Side chain choices in an antibody Fv designed against a DUF1330 protein

The target was a DUF1330 domain-containing protein from Alphaproteobacteria.

Target sequence: MAAYWIVRVNVLDADKLQAYAPLAAATVEAYGGEYLARGGASETTEGIDYARNVIVRWPDMKTAQKAYHSADYKHARQVLGDGADRLFVIVDGLPA

Starting Fv, numbered sequentially along each chain: VH: EVQLVQSGAEVKKPGSSVKVSCKASGYTFRQSNLSWVRQAPGQGLEWMGEIQIGDGFTYYAQKFQGRVTITADESTSTAYMELSSLRSEDTAVYYCARLPFQRSSEDGYWGQGTLVTVSS VL: NFMLTQPHSVSESPGKTVTISCTRSSGSKSRLNVQWYQQRPGSAPTTVIYRNDQRPSGVPDRFSGSIDSSSNSASLTISGLKTEDEADYYCQSADTLFYVGVFGGGTKLTVL

In silico complex, binder last:
């Protein structure tokens, strides 16, 4: 049963996001996540536009939460600072 | 019809910079990403970097980090690649391309190429 | 970052089948996602395979792609070889964790 990070991003400071990105990727690798979408083309059909959209798949909800609350990801978030406006949700997947 | 039309050939001296343009048409510009790829004479294809048009985020190959700048102008549907501190080994054809990294689409559209010659 | 290794050249007779290999170095753990490009002399590349095994519209079904996760590799297979298939072929992939594009060194296909 998979779980997901679903992150909607508008970039406010490109340098901060550039510094954040490899730290986030290192966290995803360390905790066994897999990027399913990472800033690819998107079309906002309804609601507020977020130009950058990220989806990470995790083995389970516990792992997804552990990765988010980890010291590694906390450091990545500190590097990002106020460089982006994000809607960040951790969601449980449907059972297999 | 998707088209990527690049600026014309350039001759440059060592130590200077070049800026190549890539005008896109036939699709919604911000709904795609653009890579820059070069090919030295008689050599293979070498990925230089990519811009995600919608958010302006860029990725650069380590070899070019610090010398290459990739930008885009949504109002003109045009992407740009600037390479600084040119050397003779930078002589190549430079391509813009829509490459399908993490998309399900039938991407793989290429510009016609721009020859940049670096000679004293 | 990883590298993609291709044979420098391959050759085969018209009507026969050729397979061009593309091996990814052991430095990446990301899922294989391999594209194949054909480039004729003096021309820009064109896509013959994307996402490992998908053909764009207009590419003949005698072009096929596959991957083998156990050997960390991809293959382009061209059956019923024609003289117009003589070209350079490049595999391409990306490291999705660090978003780095990588091309193989290219393979010159000669149809004898």
């Amino acid at each position: 049963m998979a779980a997901y990070w679903i992150v909607r991003v508008n970039v406010l400071d490109a340098d901060k996001l550039q510094a954040y990105a490899p730290l986030a990727a290192a966290t995803v690798e360390a905790y066994g996540g897999e990027y399913l979408a990472r800033g690819g083309a998107s079309e906002t059909t309804e609601g507020i536009d977020y130009a950058r959209n990220v989806i990470v798949r995790w083995p389970d909800m516990k792992t997804a939460q552990k990765a988010y609350h980890s010291a590694d990801y906390k450091h990545a978030r500190q590097v990002l600072g106020d460089g982006a406006d994000r809607l960040f949700v951790i969601v449980d997947g449907l059972p297999a | 019809e998707v088209q990527l039309v690049q600026s014309g050939a350039e001759v440059k001296k060592p130590g200077s910079s070049v800026k190549v343009s890539c005008k896109a048409s036939g699709y919604t510009f911000r709904q795609s990403n653009l890579s820059w790829v070069r090919q030295a004479p008689g050599q293979g294809l070498e990925w230089m970097g990519e811009i995600q048009i919608g958010d302006g985020f860029t990725y650069y190959a380590q070899k070019f980090q610090g010398r290459v700048t990739i930008t885009a102008d949504e109002s003109t549907s045009t992407a740009y690649m600037e390479l600084s501190s040119l050397r003779s080994e930078d002589t190549a054809v430079y391509y813009c391309a829509r490459l399908p990294f993490q998309r399900s689409s039938e991407d793989g559209y290429w510009g016609q190429g721009t020859l940049v010659t670096v000679s004293s | 970052n990883f590298m993609l290794t291709q044979p420098h050249s391959v050759s085969e007779s018209p009507g026969k089948t050729v397979t061009i290999s593309c091996t990814r170095s052991s430095g990446s753990k990301s899922r294989l996602n391999v594209q194949w490009y054909q480039q004729r002399p003096g021309s820009a590349p064109t896509t013959v395979i994307y996402r490992n095994d998908q053909r764009p519209s207009g590419v003949p079904d005698r072009f096929s792609g596959s991957i083998d996760s156990s050997s960390n590799s991809a293959s382009l297979t061209i059956s019923g070889l024609k003289t117009e298939d003589e070209a350079d072929y490049y595999c391409q992939s990306a490291d999705t964790l660090f978003y780095v594009g990588v091309f193989g060194g290219g393979t010159k296909l000669t149809v004898l």

Every structure and outcome described here was computed, so the verdicts reflect predictions rather than measured affinities.

The first variant changed heavy phenylalanine 57 to serine and light phenylalanine 98 to valine. In the starting design, which served as the reference, heavy Phe57 lay against target Leu17, Gln18 and Arg52, and light Phe98 against target Ala25. The predicted outcome was a far looser binder. No reliable bound arrangement emerged. Both substitutions removed an aromatic ring and probably cost packing, though their effects could not be separated.

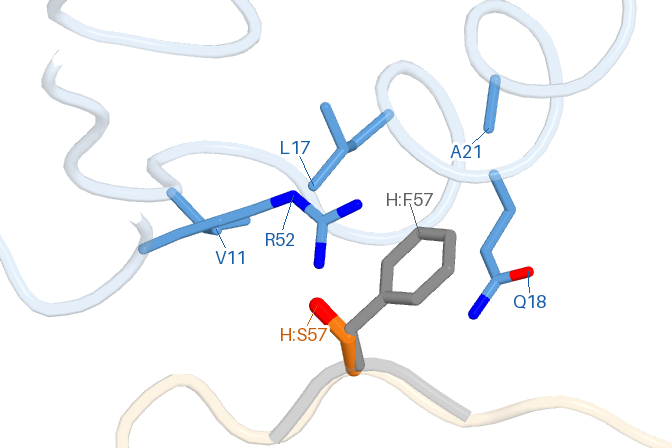
Heavy phenylalanine 57 to serine, overlaid on the reference pose, with the old side chain in gray, the new one in orange and target residues including Leu17, Gln18 and Arg52 in blue. Each close-up shows one of several predicted models, with close polar atoms joined by dashes; some don't hold up in repeat predictions, and the text doesn't count them.

Next came heavy threonine 58 to proline, in CDR-H2. The threonine hydrogen bonded to target Gln18 through both its backbone and its side chain. Compared with the reference, this variant showed a large loss of predicted affinity, and it could not be placed with confidence. Proline has neither a backbone NH nor a hydroxyl, so it probably could not hold Gln18 in the same way.

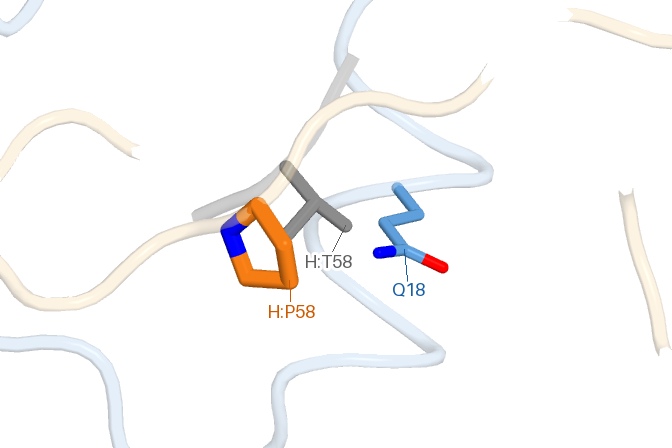
Heavy threonine 58 to proline, beside target Gln18.

Heavy aspartate 55 to methionine was paired with light leucine 97 to tryptophan. The aspartate formed a salt bridge with target Arg52, while the leucine touched target Val28, Glu29 and Tyr35 and hydrogen bonded to Arg38 through its backbone. Under these substitutions, the interface was expected to become much weaker. There was no dependable pose to inspect, but the lost charge, the bulky indole or both could have been responsible.

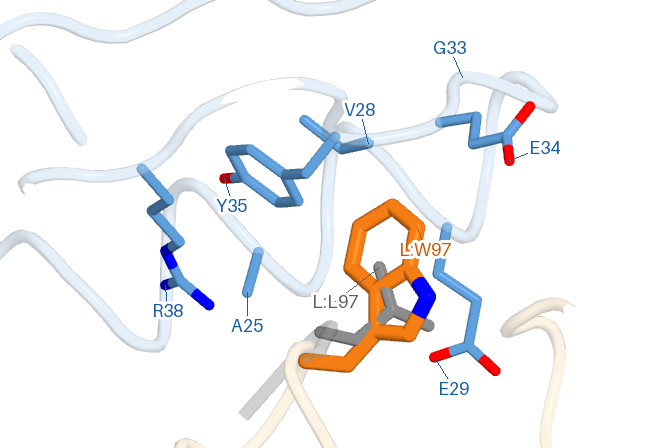
Light leucine 97 to tryptophan, overlaid on the reference pose near target Val28, Glu29, Tyr35 and Arg38.

Heavy arginine 30 to tyrosine altered a CDR-H1 residue with no consistent target contact. With this substitution made, the reference was predicted to be the better binder by far. The variant's placement was uncertain, and the contacts did not explain the loss.

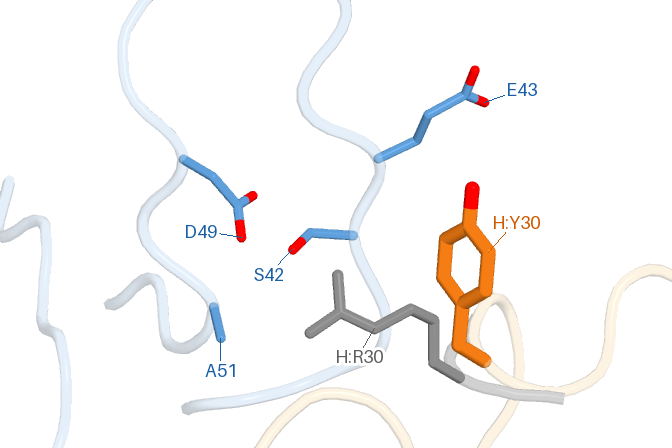
Heavy arginine 30 to tyrosine, with target Ser42, Glu43, Asp49 and Ala51.

Another variant combined heavy glycine 54 to lysine with heavy arginine 103 to alanine. The glycine only grazed target Ala51, as the arginine did target Ala41. In the model, the pair appeared to leave binding no better or worse, and the reference was kept. Heavy Lys54 rested on Ala51, heavy Ala103 made no lasting contact, and heavy Asp55 shifted its packing from target Arg52 to Val11. Position 54 apparently had room for a flexible side chain.

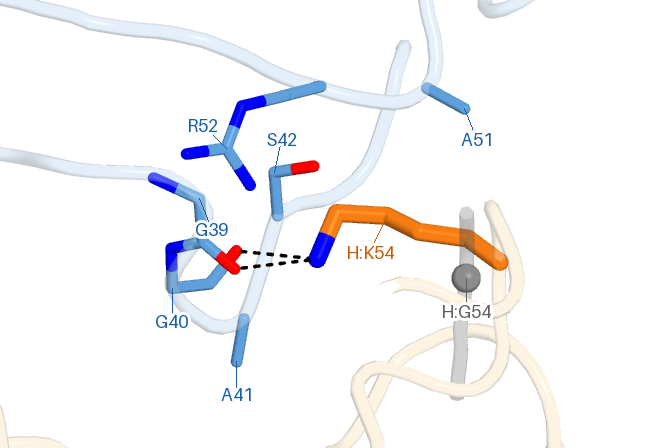
Heavy glycine 54 to lysine, near target Gly39, Gly40, Ala51 and Arg52.

Heavy aspartate 55 to glutamate lengthened the acid paired with target Arg52 by one methylene. This variant was predicted to bind far less avidly than the reference, and it gave no trustworthy complex. Since the charge was unchanged, the site probably depended on the shorter reach and geometry of aspartate.

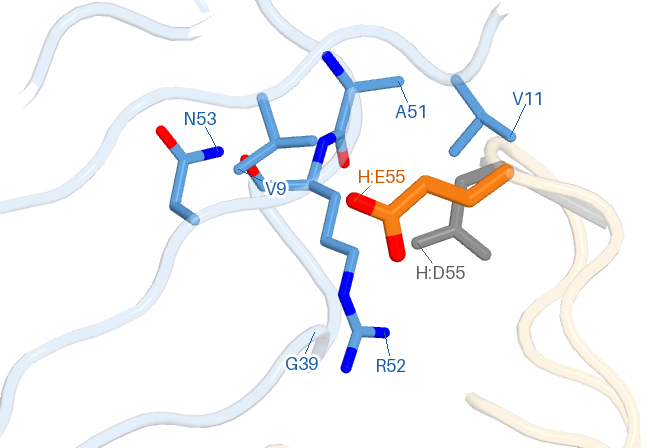
Heavy aspartate 55 to glutamate, overlaid on the reference pose near target Val11 and Arg52.

Heavy threonine 58 to proline returned alongside heavy proline 100 to isoleucine. The threonine bonded to target Gln18, whereas Pro100, in CDR-H3, had no regular partner on the target. The computed result was a much looser binder than the reference, with no settled pose. Proline at 58 had already done that alone, so little could be learned about the isoleucine.

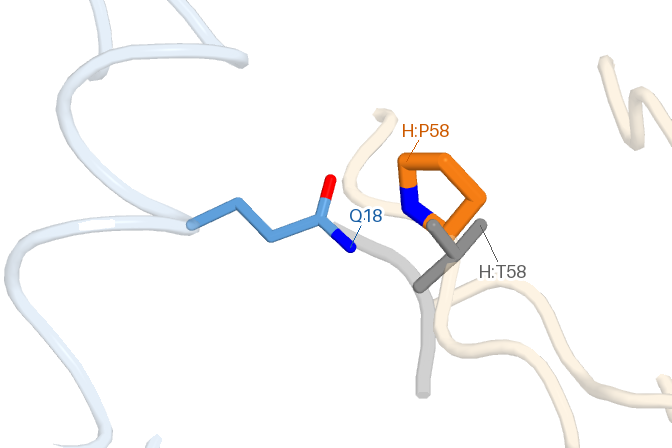
Heavy threonine 58 to proline in the paired variant, with target Gln18.

Heavy tyrosine 59 to glycine came with light phenylalanine 98 to leucine. The tyrosine hydrogen bonded to target Arg52, and the phenylalanine covered target Ala25. Relative to the reference, predicted affinity fell steeply, and the binding geometry was unresolved. Glycine removed the bonding side chain and may have loosened the backbone, while leucine offered less flat surface. Either could have mattered.

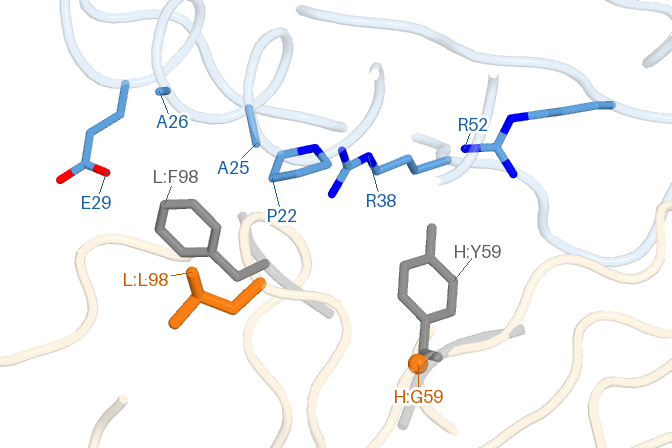
Light phenylalanine 98 to leucine and heavy tyrosine 59 to glycine, with target Ala25, Arg38 and Arg52.

Heavy glycine 54 to leucine put a hydrophobic side chain where the glycine had brushed target Ala51. Under this substitution, the modelled interface became weaker, and no convincing pose was found. Given that lysine had been tolerated in a paired variant, leucine's branching or lack of polarity seemed a likelier cause than size alone.

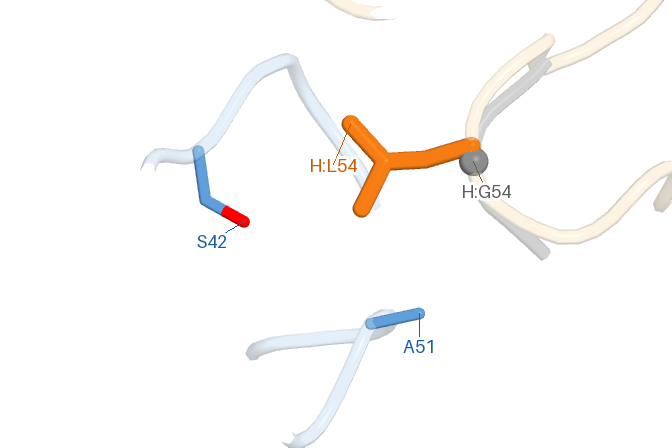
Heavy glycine 54 to leucine, beside target Ser42 and Ala51.

Heavy glycine 54 to asparagine was combined with light leucine 97 to threonine. The glycine sat at the edge of target Ala51, and the leucine against target Val28, Glu29 and Tyr35. With both substitutions made, the reference was predicted to be outperformed, and this variant replaced it.

Heavy Asn54 hydrogen bonded to the backbone of target Gly40 and Ala51. Light Thr97 touched target Ala25 in place of Val28, keeping Glu29, Tyr35 and its backbone bond to Arg38. An amide suits exposed loop backbone because it can both donate and accept hydrogen bonds. That made asparagine a plausible contributor, although neither substitution was tested alone.

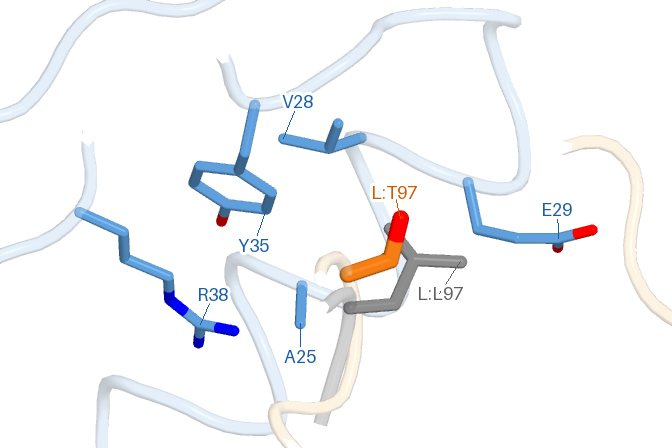
Light leucine 97 to threonine, among target Ala25, Val28, Glu29, Tyr35 and Arg38.

On this new reference, heavy serine 32 to leucine was tried with heavy phenylalanine 57 to glutamine. The serine skimmed target Ala41, and the phenylalanine now met target Ala21 as well as Leu17, Gln18 and Arg52. In the model, the pair appeared to leave the Fv much worse at binding, without a credible docked structure. Glutamine probably replaced the ring's packing poorly, and leucine may also have crowded the target loop.

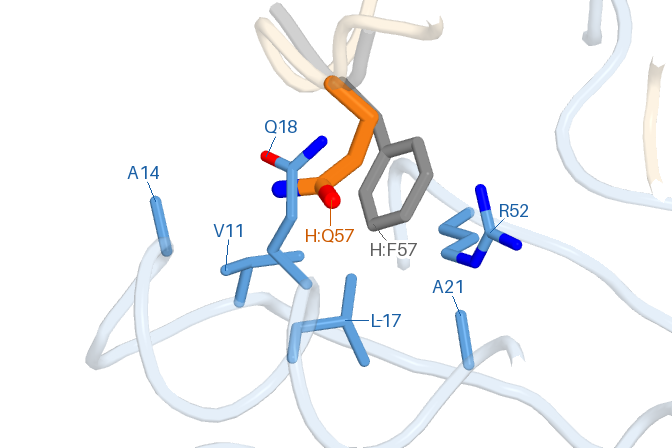
Heavy phenylalanine 57 to glutamine, with target Leu17, Gln18, Ala21 and Arg52.

Heavy phenylalanine 57 to tyrosine added a hydroxyl to that same ring, between the target helix and Arg52. The variant was expected to bind less avidly than the reference. Tyrosine retained target Leu17, Gln18 and Ala21 but lost Arg52, and light Thr97 lost its packing against target Glu29. Accommodating the hydroxyl may have shifted the ring and the surrounding interface.

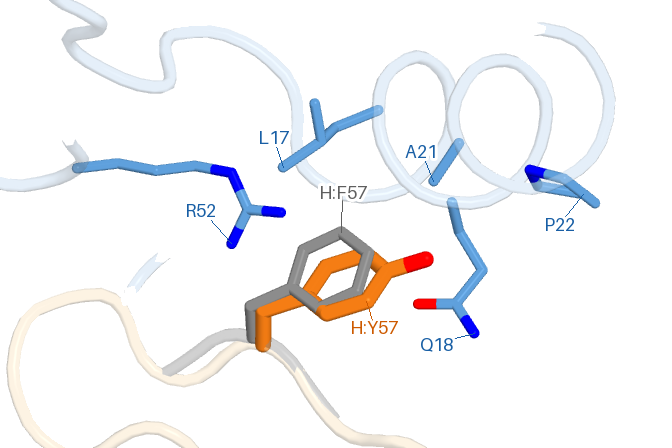
Heavy phenylalanine 57 to tyrosine, with target Leu17, Gln18, Ala21, Pro22 and Arg52.

Heavy asparagine 33 to phenylalanine changed a CDR-H1 residue that had no persistent contact with the target. Compared with the reference, the variant showed a large drop in computed affinity. Its pose was unreliable, and no lost contact accounted for the result.

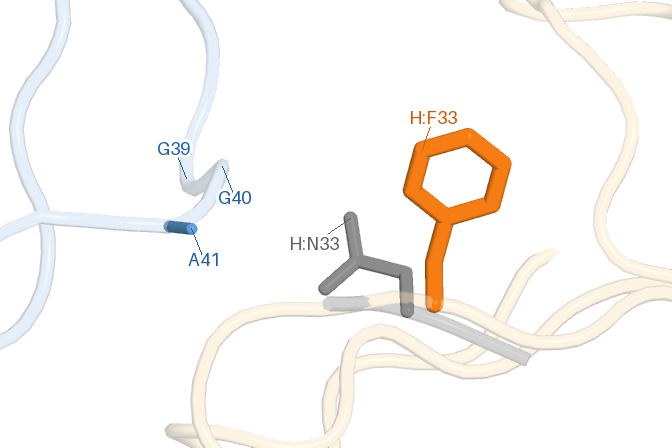
Heavy asparagine 33 to phenylalanine, near target Gly39, Gly40 and Ala41.

Light phenylalanine 98 to tryptophan enlarged a CDR-L3 ring that by now lay across target Ala25, Ala26 and Glu29. Under this substitution, the interface was predicted to become stronger, and the variant became the reference. Tryptophan kept those contacts, reached target Pro22 and hydrogen bonded to Glu29. The helix's small alanines probably left space for the broader ring, whose NH offered a donor that phenylalanine lacked.

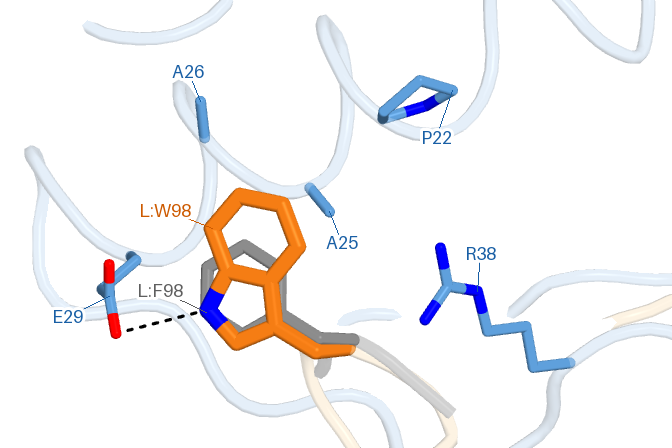
Light phenylalanine 98 to tryptophan, with target Pro22, Ala25, Ala26 and Glu29.

Heavy phenylalanine 57 to methionine was then paired with light tyrosine 99 to valine. The phenylalanine touched target Leu17, Gln18, Ala21 and Arg52, while the tyrosine only just reached target Arg38. With these substitutions made, the reference remained the better predicted binder. Light Val99 settled against Arg38, but heavy Met57 kept only Leu17 and Gln18, and heavy Tyr59 lost the hydrogen bonds it had been making to Arg38 and Arg52. A flexible chain probably filled the ring's space less well, though the valine may have contributed.

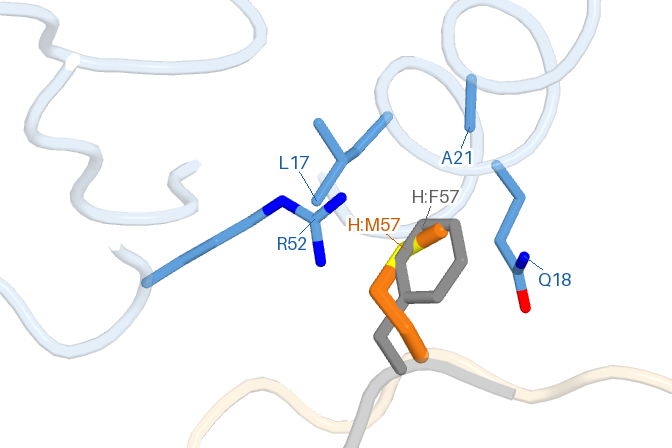
Heavy phenylalanine 57 to methionine, with target Leu17, Gln18, Ala21 and Arg52.

Heavy phenylalanine 57 to methionine was also tried with heavy tyrosine 59 to leucine, replacing both the ring against the helix and the hydrogen bond partner of target Arg38 and Arg52. In the model, this appeared to leave binding far worse. Methionine again reached only target Leu17 and Gln18, and leucine made no stable contact. The larger loss suggested a role for the tyrosine, although the two methionine variants also differed at light position 99.

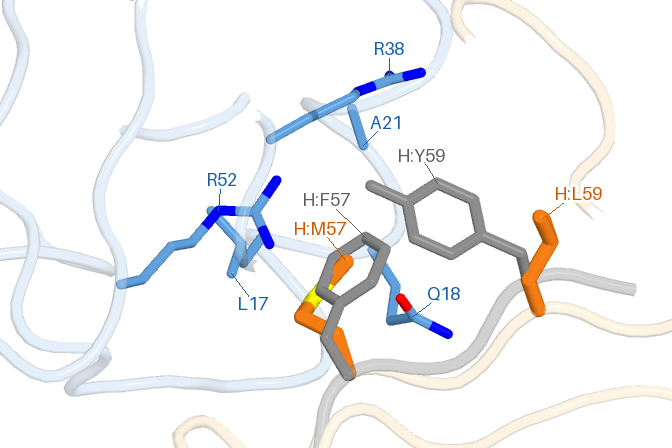
Heavy phenylalanine 57 to methionine and tyrosine 59 to leucine, with target Leu17, Gln18, Arg38 and Arg52.

Heavy arginine 103 to glutamate came with light threonine 96 to isoleucine. The arginine had no sustained target contact, and the threonine's backbone hydrogen bonded to target Arg38. This variant was predicted to bind more avidly than the reference, and both substitutions were kept.

Light Ile96 preserved the backbone bond and added packing against target Tyr35 and Arg38, while heavy Tyr59 lost its bond to Arg38. The extra nonpolar contact may have helped. Heavy Glu103 found no steady partner, but its reversed charge could have acted at a distance on the target's arginines, so the credit could not be assigned.

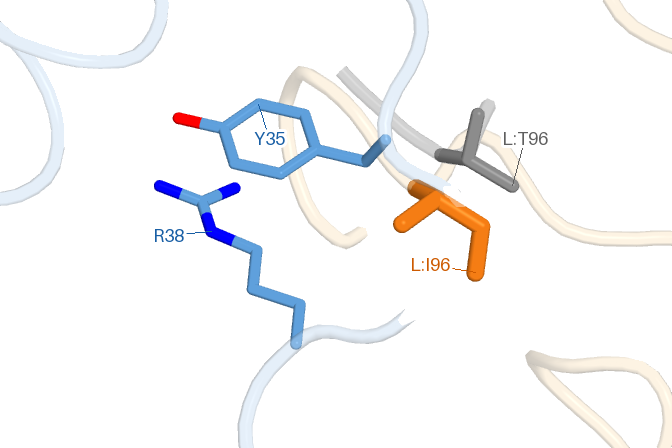
Light threonine 96 to isoleucine, beside target Tyr35 and Arg38.

That variant was the best overall, with a confidently modelled interface and far better predicted binding than the start. It carried heavy Asn54 and Glu103 with light Ile96, Thr97 and Trp98.

Final Fv: VH: EVQLVQSGAEVKKPGSSVKVSCKASGYTFRQSNLSWVRQAPGQGLEWMGEIQINDGFTYYAQKFQGRVTITADESTSTAYMELSSLRSEDTAVYYCARLPFQESSEDGYWGQGTLVTVSS VL: NFMLTQPHSVSESPGKTVTISCTRSSGSKSRLNVQWYQQRPGSAPTTVIYRNDQRPSGVPDRFSGSIDSSSNSASLTISGLKTEDEADYYCQSADITWYVGVFGGGTKLTVL

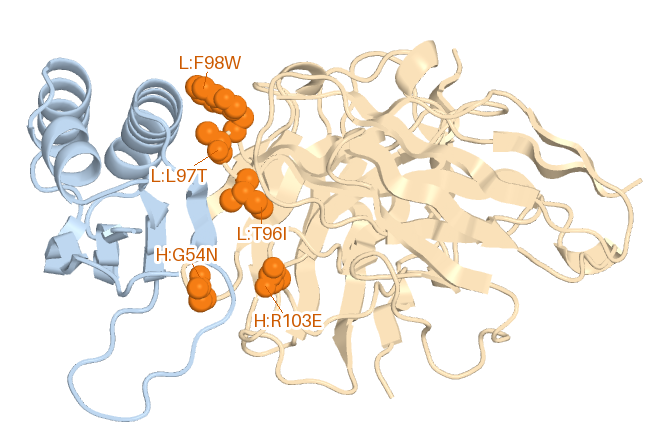
The final complex, with the target in pale blue, the binder in pale orange and side chains that differ from the start as orange spheres.

The predictions favored an interface carried by heavy CDR-H2 and light CDR-L3. On the heavy chain, that meant amides at Gln52 and Asn54, joined by Gln102 from CDR-H3, to bond with the target backbone around Arg38 to Gly40 and Ala51. It also meant a short acid at 55 and a tyrosine at 59 for target Arg52, phenylalanine at 57 to span the helix and that arginine, and threonine at 58 for target Gln18. On the light chain, the favored design held target Arg38 through the backbone of 96 and 97, with a branched hydrophobic side chain at 96, a compact one at 97, and tryptophan at 98 along the helix from target Pro22 to Glu29.

The predictions argued against replacing heavy Phe57, Asp55 or Tyr59, putting proline at heavy 58 or leucine at heavy 54, and introducing aromatic rings at heavy 30 or 33. Shrinking light 98 or enlarging light 97 also looked unfavorable, although that evidence, like the evidence for Tyr59, came only from paired substitutions.